# Substitutions in a minibinder against an archaeal AtuA-like protein

## The starting design

The starting design is a helical minibinder of 73 residues that lies against the strands and adjoining loops of its target, an archaeal AtuA-like ferredoxin-fold domain-containing protein.

Target: MSEIVWIPLSDLAHGRSGDKGDSFNIGLIAHKKKWLEILEVSVTPKLLDEWYGDSVTGLISVWSMPGIGAINCLLRGGLGGGATTSLMLDAQGKIWGQSILRMRVPVNRKLASELGVSLNNQSENQWDMSHII

Starting design: MKLEIKEMLGEENYKEIIEETDEDAKESFLDVLKQALEDGGINVIKISSLEDGIIELSEEDYQKYLKFAKLVN

The predicted pose of the binder on its target:
Amino acid sequence: MSEIVWIPLSDLAHGRSGDKGDSFNIGLIAHKKKWLEILEVSVTPKLLDEWYGDSVTGLISVWSMPGIGAINCLLRGGLGGGATTSLMLDAQGKIWGQSILRMRVPVNRKLASELGVSLNNQSENQWDMSHII
Amino acid sequence: MKLEIKEMLGEENYKEIIEETDEDAKESFLDVLKQALEDGGINVIKISSLEDGIIELSEEDYQKYLKFAKLVN
């Protein structure tokens, strides 16, 4: 039995996004405030870089918003950086807060169980797409 | 009532955002912050620049924020 399981981010949080220029922010608001500590550990710049791939070329920053039970992710150089039109970034920025919810994040099985996180959608790796239909 | 953005983020995170992000990113972050509060049922009367760091709420909505945030500061 794996110590780490992969669950869709939608099981932990909902998302809001904002964009300006070739950068955008994604706020991930935990469904329950006590699940913020899971988001803080699980949603890393490295994971986001892997998820977005070539769509994000700049530095990725993640920090906490404990006052609202959320984290904020800043992604720079979105959609090819500099060359992307404002209309293209607008369209992608508005859906980026929803598309991230399909990303699987690594969660400690014991901690998830202790905090009441459902593990019904778990997988053994980040690339299991059974939650996307 | 006035809610300080640095209290929402913590002082270290707030300073990092101010120092490491450009104006466009700061504006997009304010949009996210406003949307997050409104999702929680908290109506934002006014939000300043990130550097001025103030969100204005009604007394009722400020109390909603305190209960949700479990703010001790």
């Amino acid at each position: 039995m794996s110590e780490i399981v992969w669950i869709p981010l939608s099981d932990l949080a909902h998302g809001r996004s904002g964009d300006k220029g070739d950068s955008f922010n994604i706020g991930l608001i935990a469904h329950k405030k006590k699940w913020l500590e899971i988001l803080e550990v699980s949603v890393t710049p490295k994971l986001l870089d892997e998820w977005y791939g070539d769509s994000v070329t700049g530095l990725i920053s993640v920090w906490s918003m404990p006052g609202i039970g959320a984290i904020n992710c800043l992604l720079r150089g979105g959609l090819g950086g500099g060359a992307t039109t404002s209309l293209m970034l607008d369209a992608q920025g508005k859906i980026w807060g929803q598309s991230i919810l399909r990303m699987r994040v690594p969660v400690n099985r014991k901690l998830a169980s202790e905090l009441g996180v459902s593990l019904n959608n778990q997988s053994e790796n980040q690339w299991d797409m059974s939650h996307i239909i | 009532m006035k809610l300080e953005i640095k209290e929402m983020l913590g002082e270290e995170n707030y300073k990092e955002i101010i120092e490491e992000t450009d104006e466009d990113a700061k504006e997009s972050f304010l949009d996210v912050l406003k949307q997050a509060l409104e999702d929680g049922g908290i109506n934002v009367i006014k939000i300043s620049s990130l550097e001025d760091g103030i969100i204005e709420l009604s007394e009722e909505d400020y109390q909603k924020y305190l209960k949700f945030a479990k703010l001790v500061n």

Binder helix 3 supplies most of the interface. Its Phe29, Leu33, Ala36 and Leu37 cover a hydrophobic patch of target Ile29, Met65 and Ile68, while its Asp39 meets target His14 and Arg16. Helices 1 and 2 touch the target between Trp63 and Gly67, and helix 4 reaches target Lys33 and Ile68.

All structures and binding effects here are computed, not measured. Each design is built on and compared with the best so far, called the parent.

## S28K

Binder Ser28, in helix 3, rests against target Lys20. Lysine here is predicted to be strongly deleterious and is dropped. No reliable pose emerges, so crowding or repulsion from target Lys20 can only be conjectured.

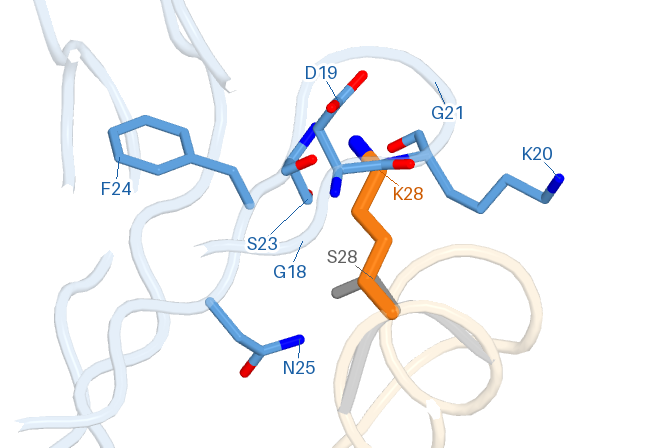
S28K laid onto the parent's pose, with the old side chain gray, the new one orange and target residues, including Asp19, Lys20 and Asn25, blue. These views use one predicted model apiece and draw its polar contacts as dashes; the text goes by what most predictions agree on, which may be fewer bonds.

## N13M/G40R

Binder Asn13, in helix 2, hydrogen-bonds to the backbone of target Ser64; Gly40, in helix 3, has no lasting contact. The pair is predicted to be strongly beneficial and becomes the parent. Met13 packs against target Met65, and Arg40 hydrogen-bonds to the backbone of target Ile68. Added hydrophobic burial, the new polar anchor or both could be responsible.

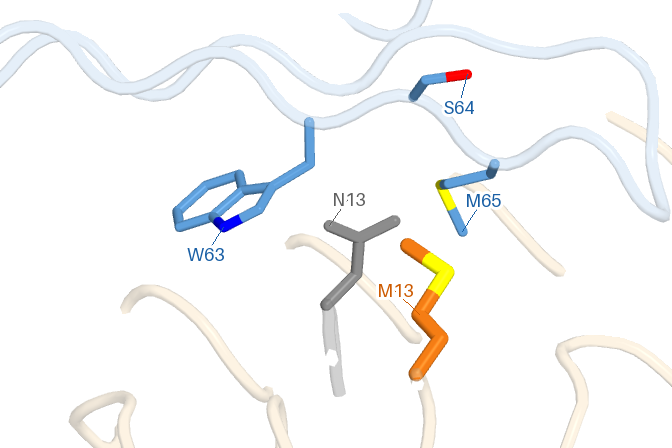
N13M beside target Trp63, Ser64 and Met65.

## T21L

Thr21, in a binder loop, only grazes target Trp63. The substitution is predicted to be neutral, and the parent stands. Leu21 settles against that tryptophan while binder Met13 leaves target Met65, so one contact may simply offset another.

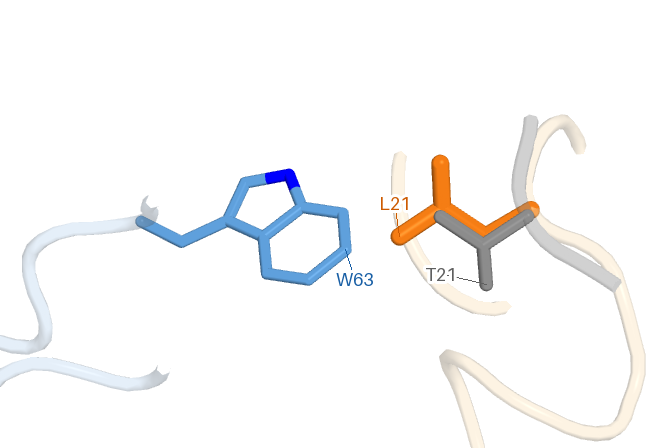
T21L beside target Trp63.

## S28H

In the current parent, Ser28 lies against target Asn25 and hydrogen-bonds to target Asn72. Histidine is predicted to be strongly deleterious, so serine stays. His28 reaches target Gly18, Phe24 and Asn25, but the pose shifts and binder Asp22 loses its salt bridge to target Arg76. The ring probably needs more room than this site offers.

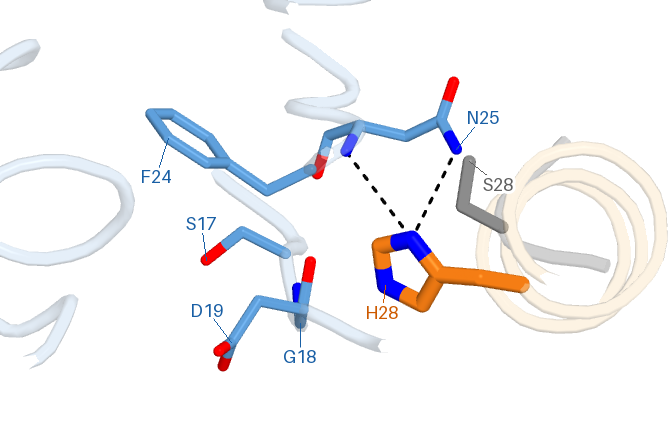
S28H near target Gly18, Phe24 and Asn25, with the parent laid onto the new pose.

## S28A/F29A

These substitutions trim two helix 3 neighbours: Ser28, which contacts target Asn25 and Asn72, and Phe29, which covers target Trp63 and Met65. The predicted effect is strongly deleterious, and neither is kept. Ala28 loses the hydrogen bond, and Ala29 hardly reaches the target. Losing the aromatic packing is a plausible cause, though the two effects cannot be separated.

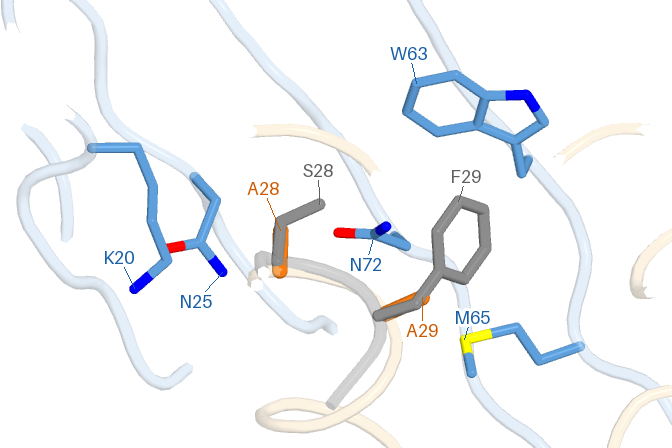
S28A/F29A with target Lys20, Asn25, Trp63, Met65 and Asn72.

## D39E

Binder Asp39, late in helix 3, forms a salt bridge with target Arg16 and touches target Ile29. Glutamate is predicted to be beneficial and is carried forward. Glu39 lies against target His14 and Ile29, without the salt bridge in this model. Its extra methylene may improve packing while keeping a negative charge near a basic patch.

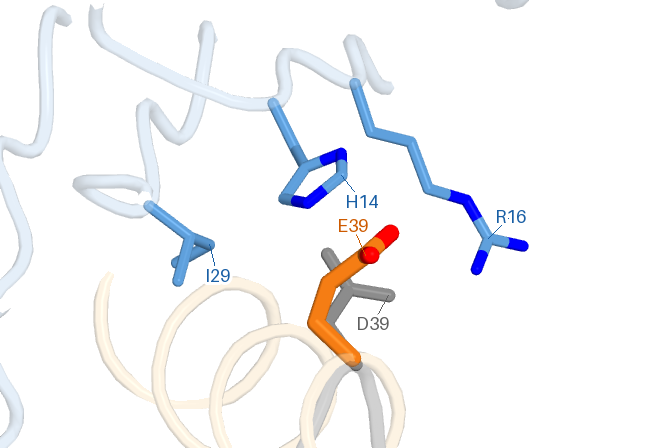
D39E with target His14, Arg16 and Ile29.

## V32F/F68W

Binder Val32, midway along helix 3, sits on target Gly27, Met65 and Asn72; Phe68, in helix 4, touches target Ile68. Enlarging both is predicted to be strongly deleterious, leaving the parent unchanged. The binder cannot be placed with confidence, so contacts offer no explanation. A ring at position 32 may not fit between helix and sheet.

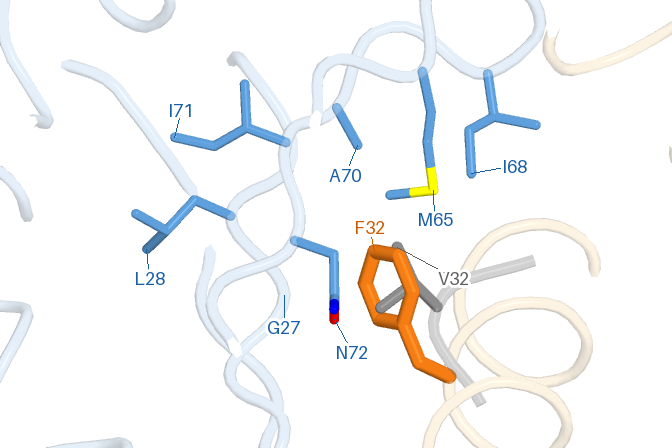
V32F with target Gly27, Met65, Ala70 and Asn72.

## L9N/F68L

Leu9, in binder helix 1, contacts target Met65, and binder Phe68 contacts target Ile68. This combination is predicted to be strongly deleterious and is set aside. In a shifted pose, Asn9 hydrogen-bonds to the backbone of target Ser64, while Leu68 meets target Lys33 and Ile68. A polar amide may be a poor replacement for leucine beside methionine, but this design does not isolate it.

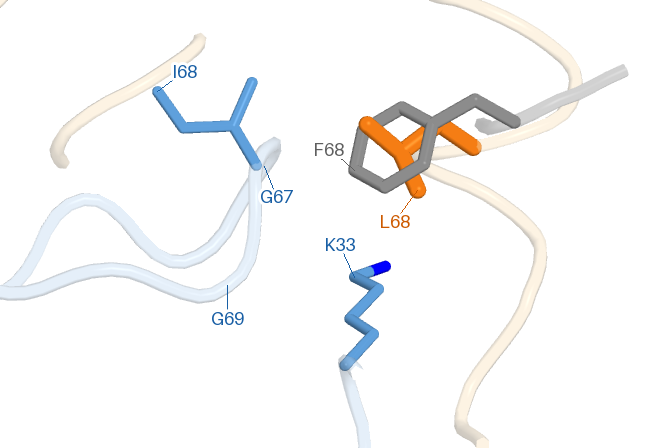
F68L with target Lys33, Gly67, Ile68 and Gly69.

## F29V

Binder Phe29 spans target Trp63 and Met65. Valine in its place is predicted to be strongly deleterious, so the ring stays. Val29 only brushes those residues and target Asn72. Binder Met13 and Ile17 pick up contacts with target Trp63, but apparently cannot make up for the missing bulk.

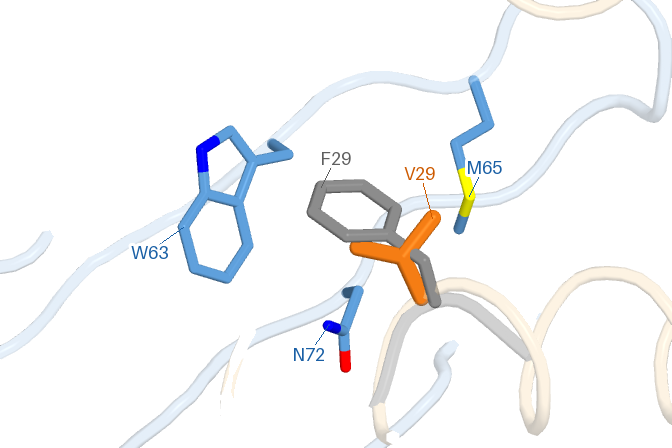
F29V with target Trp63, Met65 and Asn72.

## L33M/N73Q

Binder Leu33, in helix 3, touches target Met65 and Ile68, and the binder's terminal Asn73 touches target Lys34. Together the substitutions are predicted to be neutral and are not adopted. Met33 retains only target Ile68, and Gln73 makes no persistent contact. The lost contacts seem to matter little.

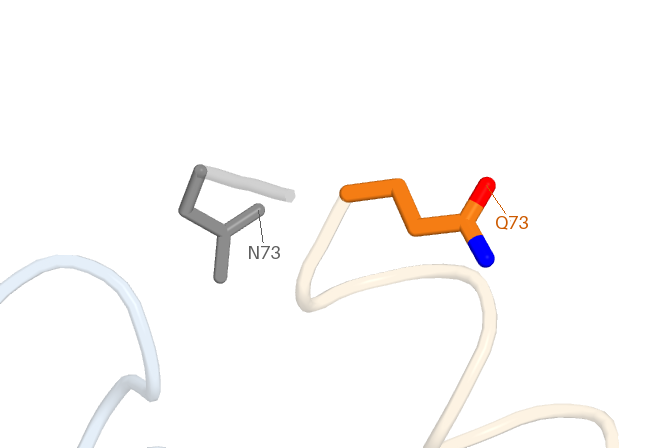
N73Q with the parent laid onto the new pose and no target residue near enough to draw.

## D22W/E27W

Asp22, in a binder loop, forms a salt bridge with target Arg76; Glu27, in helix 3, rests on target Lys20. Two tryptophans are predicted to be deleterious, and the parent remains. Trp22 touches target Leu59 and Arg76, while Trp27 spreads over the target's Lys20 region and Leu74. The added surface may not repay removing two acids near basic side chains.

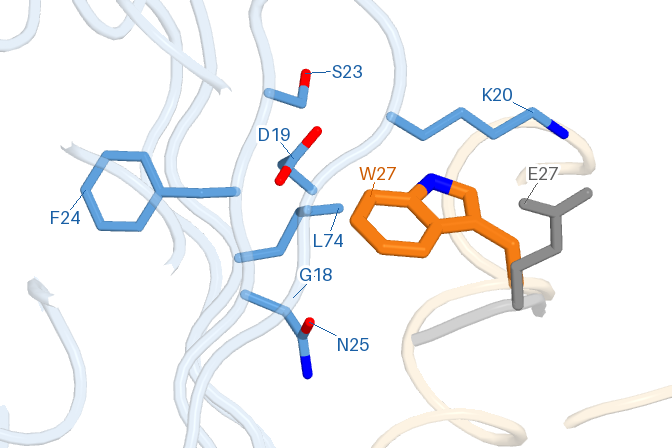
E27W with target Asp19, Lys20, Phe24, Asn25 and Leu74.

## M8V/F29L

Met8, in binder helix 1, leans on target Ile68, and binder Phe29 on target Trp63 and Met65. The pair is predicted to be deleterious and is discarded. Val8 keeps its partner and adds a backbone hydrogen bond to target Gly67; Leu29 keeps both of its partners. These contacts do not explain the decline, although leucine may fill the space less well than a ring.

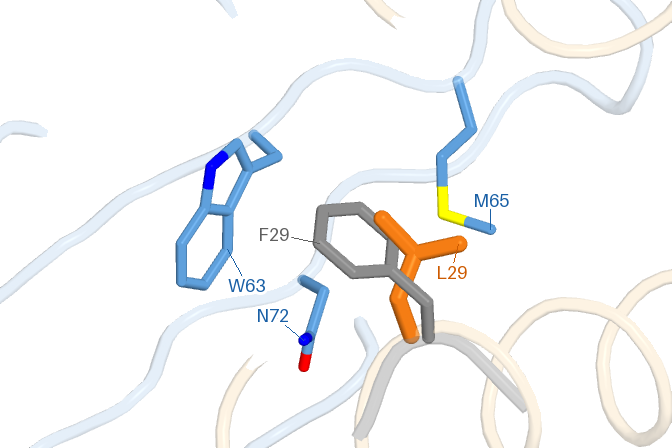
F29L with target Trp63, Met65 and Asn72.

## L33I/N73Y

Binder Leu33 contacts target Met65 and Ile68, and binder Asn73 contacts target Lys34. The prediction is neutral, so the parent is retained. Ile33 and Tyr73 preserve those contacts. As with L33M/N73Q, position 33 seems to accept similarly sized hydrophobic residues, and the terminus appears permissive.

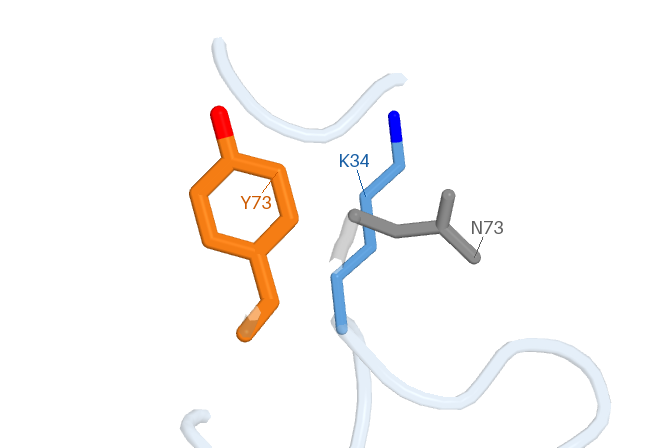
N73Y beside target Lys34, with the parent laid onto the new pose.

## S28Q/N73S

Binder Ser28 meets target Asn25 and Asn72, while binder Asn73 lies by target Lys34. Replacing both is predicted to be strongly deleterious, and neither change is kept. Ser73 loses steady contact. Gln28 hydrogen-bonds to the target backbone at Asp19, Ser23 and Asn25, yet the binder shifts and loses its salt bridge to target Arg76. Given the lysine and histidine results, size at position 28 is the likelier cause.

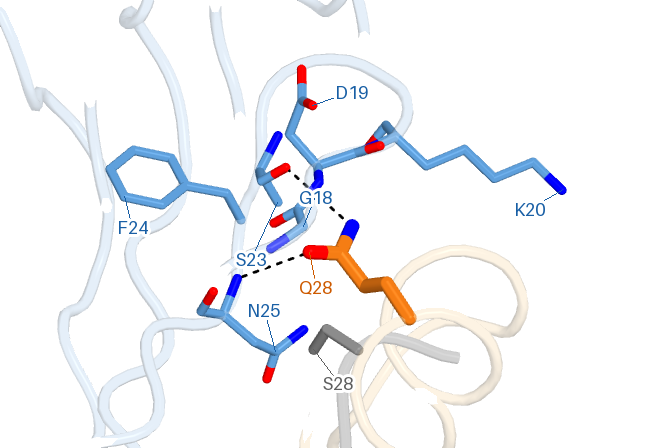
S28Q near target Asp19, Ser23 and Asn25, with the parent laid onto the new pose.

## M8I/V32L

Binder Met8 touches target Ile68, and binder Val32 faces target Gly27, Met65 and Asn72. These substitutions are predicted to be deleterious and are not carried forward. Ile8 moves to target Gly67, while Leu32 additionally reaches target Ile29 and Ala70. Extra bulk at position 32 may hinder close seating of the helix, consistent with V32F/F68W, though neither design isolates it.

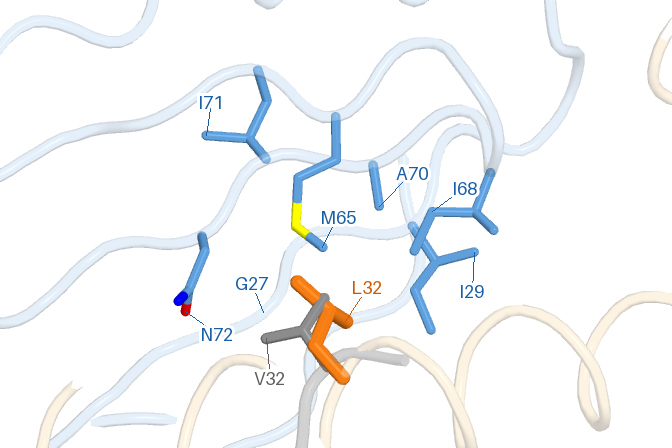
V32L with target Gly27, Ile29, Met65, Ala70 and Asn72.

## M8I/F68L

Binder Met8 and Phe68 both lean on target Ile68. This pairing is predicted to be beneficial and becomes the parent. Both new residues keep that contact in a shifted pose. Ile8 adds target Met65 and a backbone hydrogen bond to target Gly67; Leu68 packs against target Lys33 and bonds to it through its own backbone.

The two may fit better around the target loop, but neither can take sole credit. Their presence here points to L9N and V32L as the likelier liabilities in the earlier pairings.

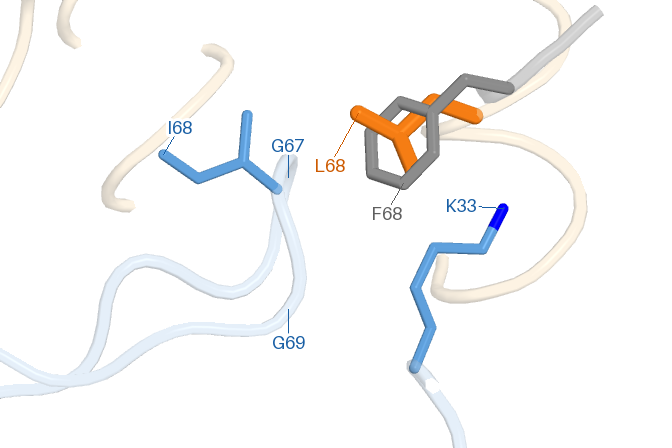
F68L, made alongside M8I, with target Lys33, Gly67, Ile68 and Gly69.

## L9V

Binder Leu9 rests on target Met65. Shortening it to valine is predicted to be strongly deleterious, so leucine stays. Val9 scarcely reaches the methionine, the pose shifts, and binder Ile8 and Ile17 lose target Met65 and Trp63, respectively. Together with L9N/F68L, this suggests that position 9 needs both reach and hydrophobicity.

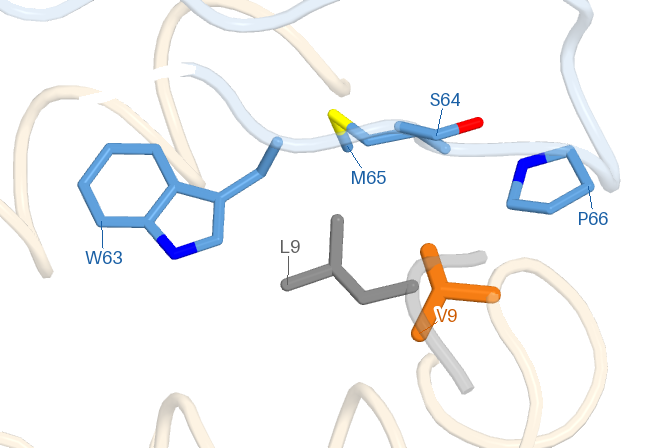
L9V with target Trp63, Ser64, Met65 and Pro66.

## The best design: M8I/N13M/D39E/G40R/F68L

Final sequence: MKLEIKEILGEEMYKEIIEETDEDAKESFLDVLKQALEERGINVIKISSLEDGIIELSEEDYQKYLKLAKLVN

Together, these five substitutions are predicted to be strongly beneficial relative to the start, and the modelled interface is confident.

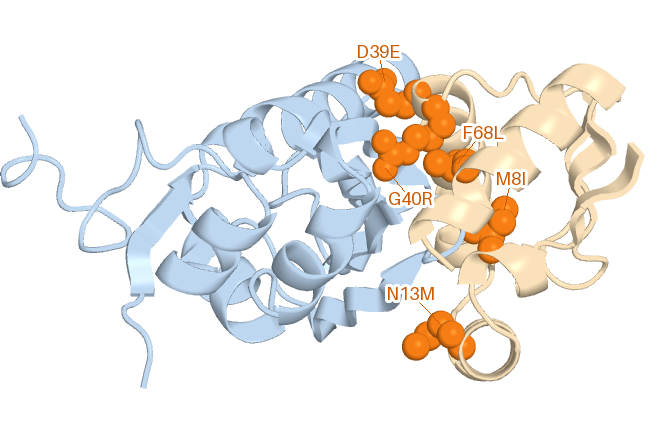
The final complex, with the target pale blue, the binder pale orange and side chains that differ from the start as orange spheres.

## What this target wants from a binder

The predictions favor hydrophobic cover over target Trp63, Met65 and Ile68. The clearest preferences are binder Phe29 and Leu9, supported by Ile8, Met13, Ile17 and Leu68. Where helix 3 approaches the target's strands, they favor compact side chains: serine at binder position 28 and, less certainly, valine at 32.

Around this core, the favored design has binder Glu39 against target His14 and Arg16, binder Glu27 paired with target Lys20, and binder Arg40 bonded to the target backbone at Ala30, Ile68 and Gly69. Binder positions 21, 33 and 73 tolerate the substitutions tried.

The predictions argue against enlarging binder positions 28 or 32, shrinking 9 or 29, and exchanging both acids at 22 and 27 for tryptophan. Extra contacts from a larger side chain do not by themselves improve predicted binding.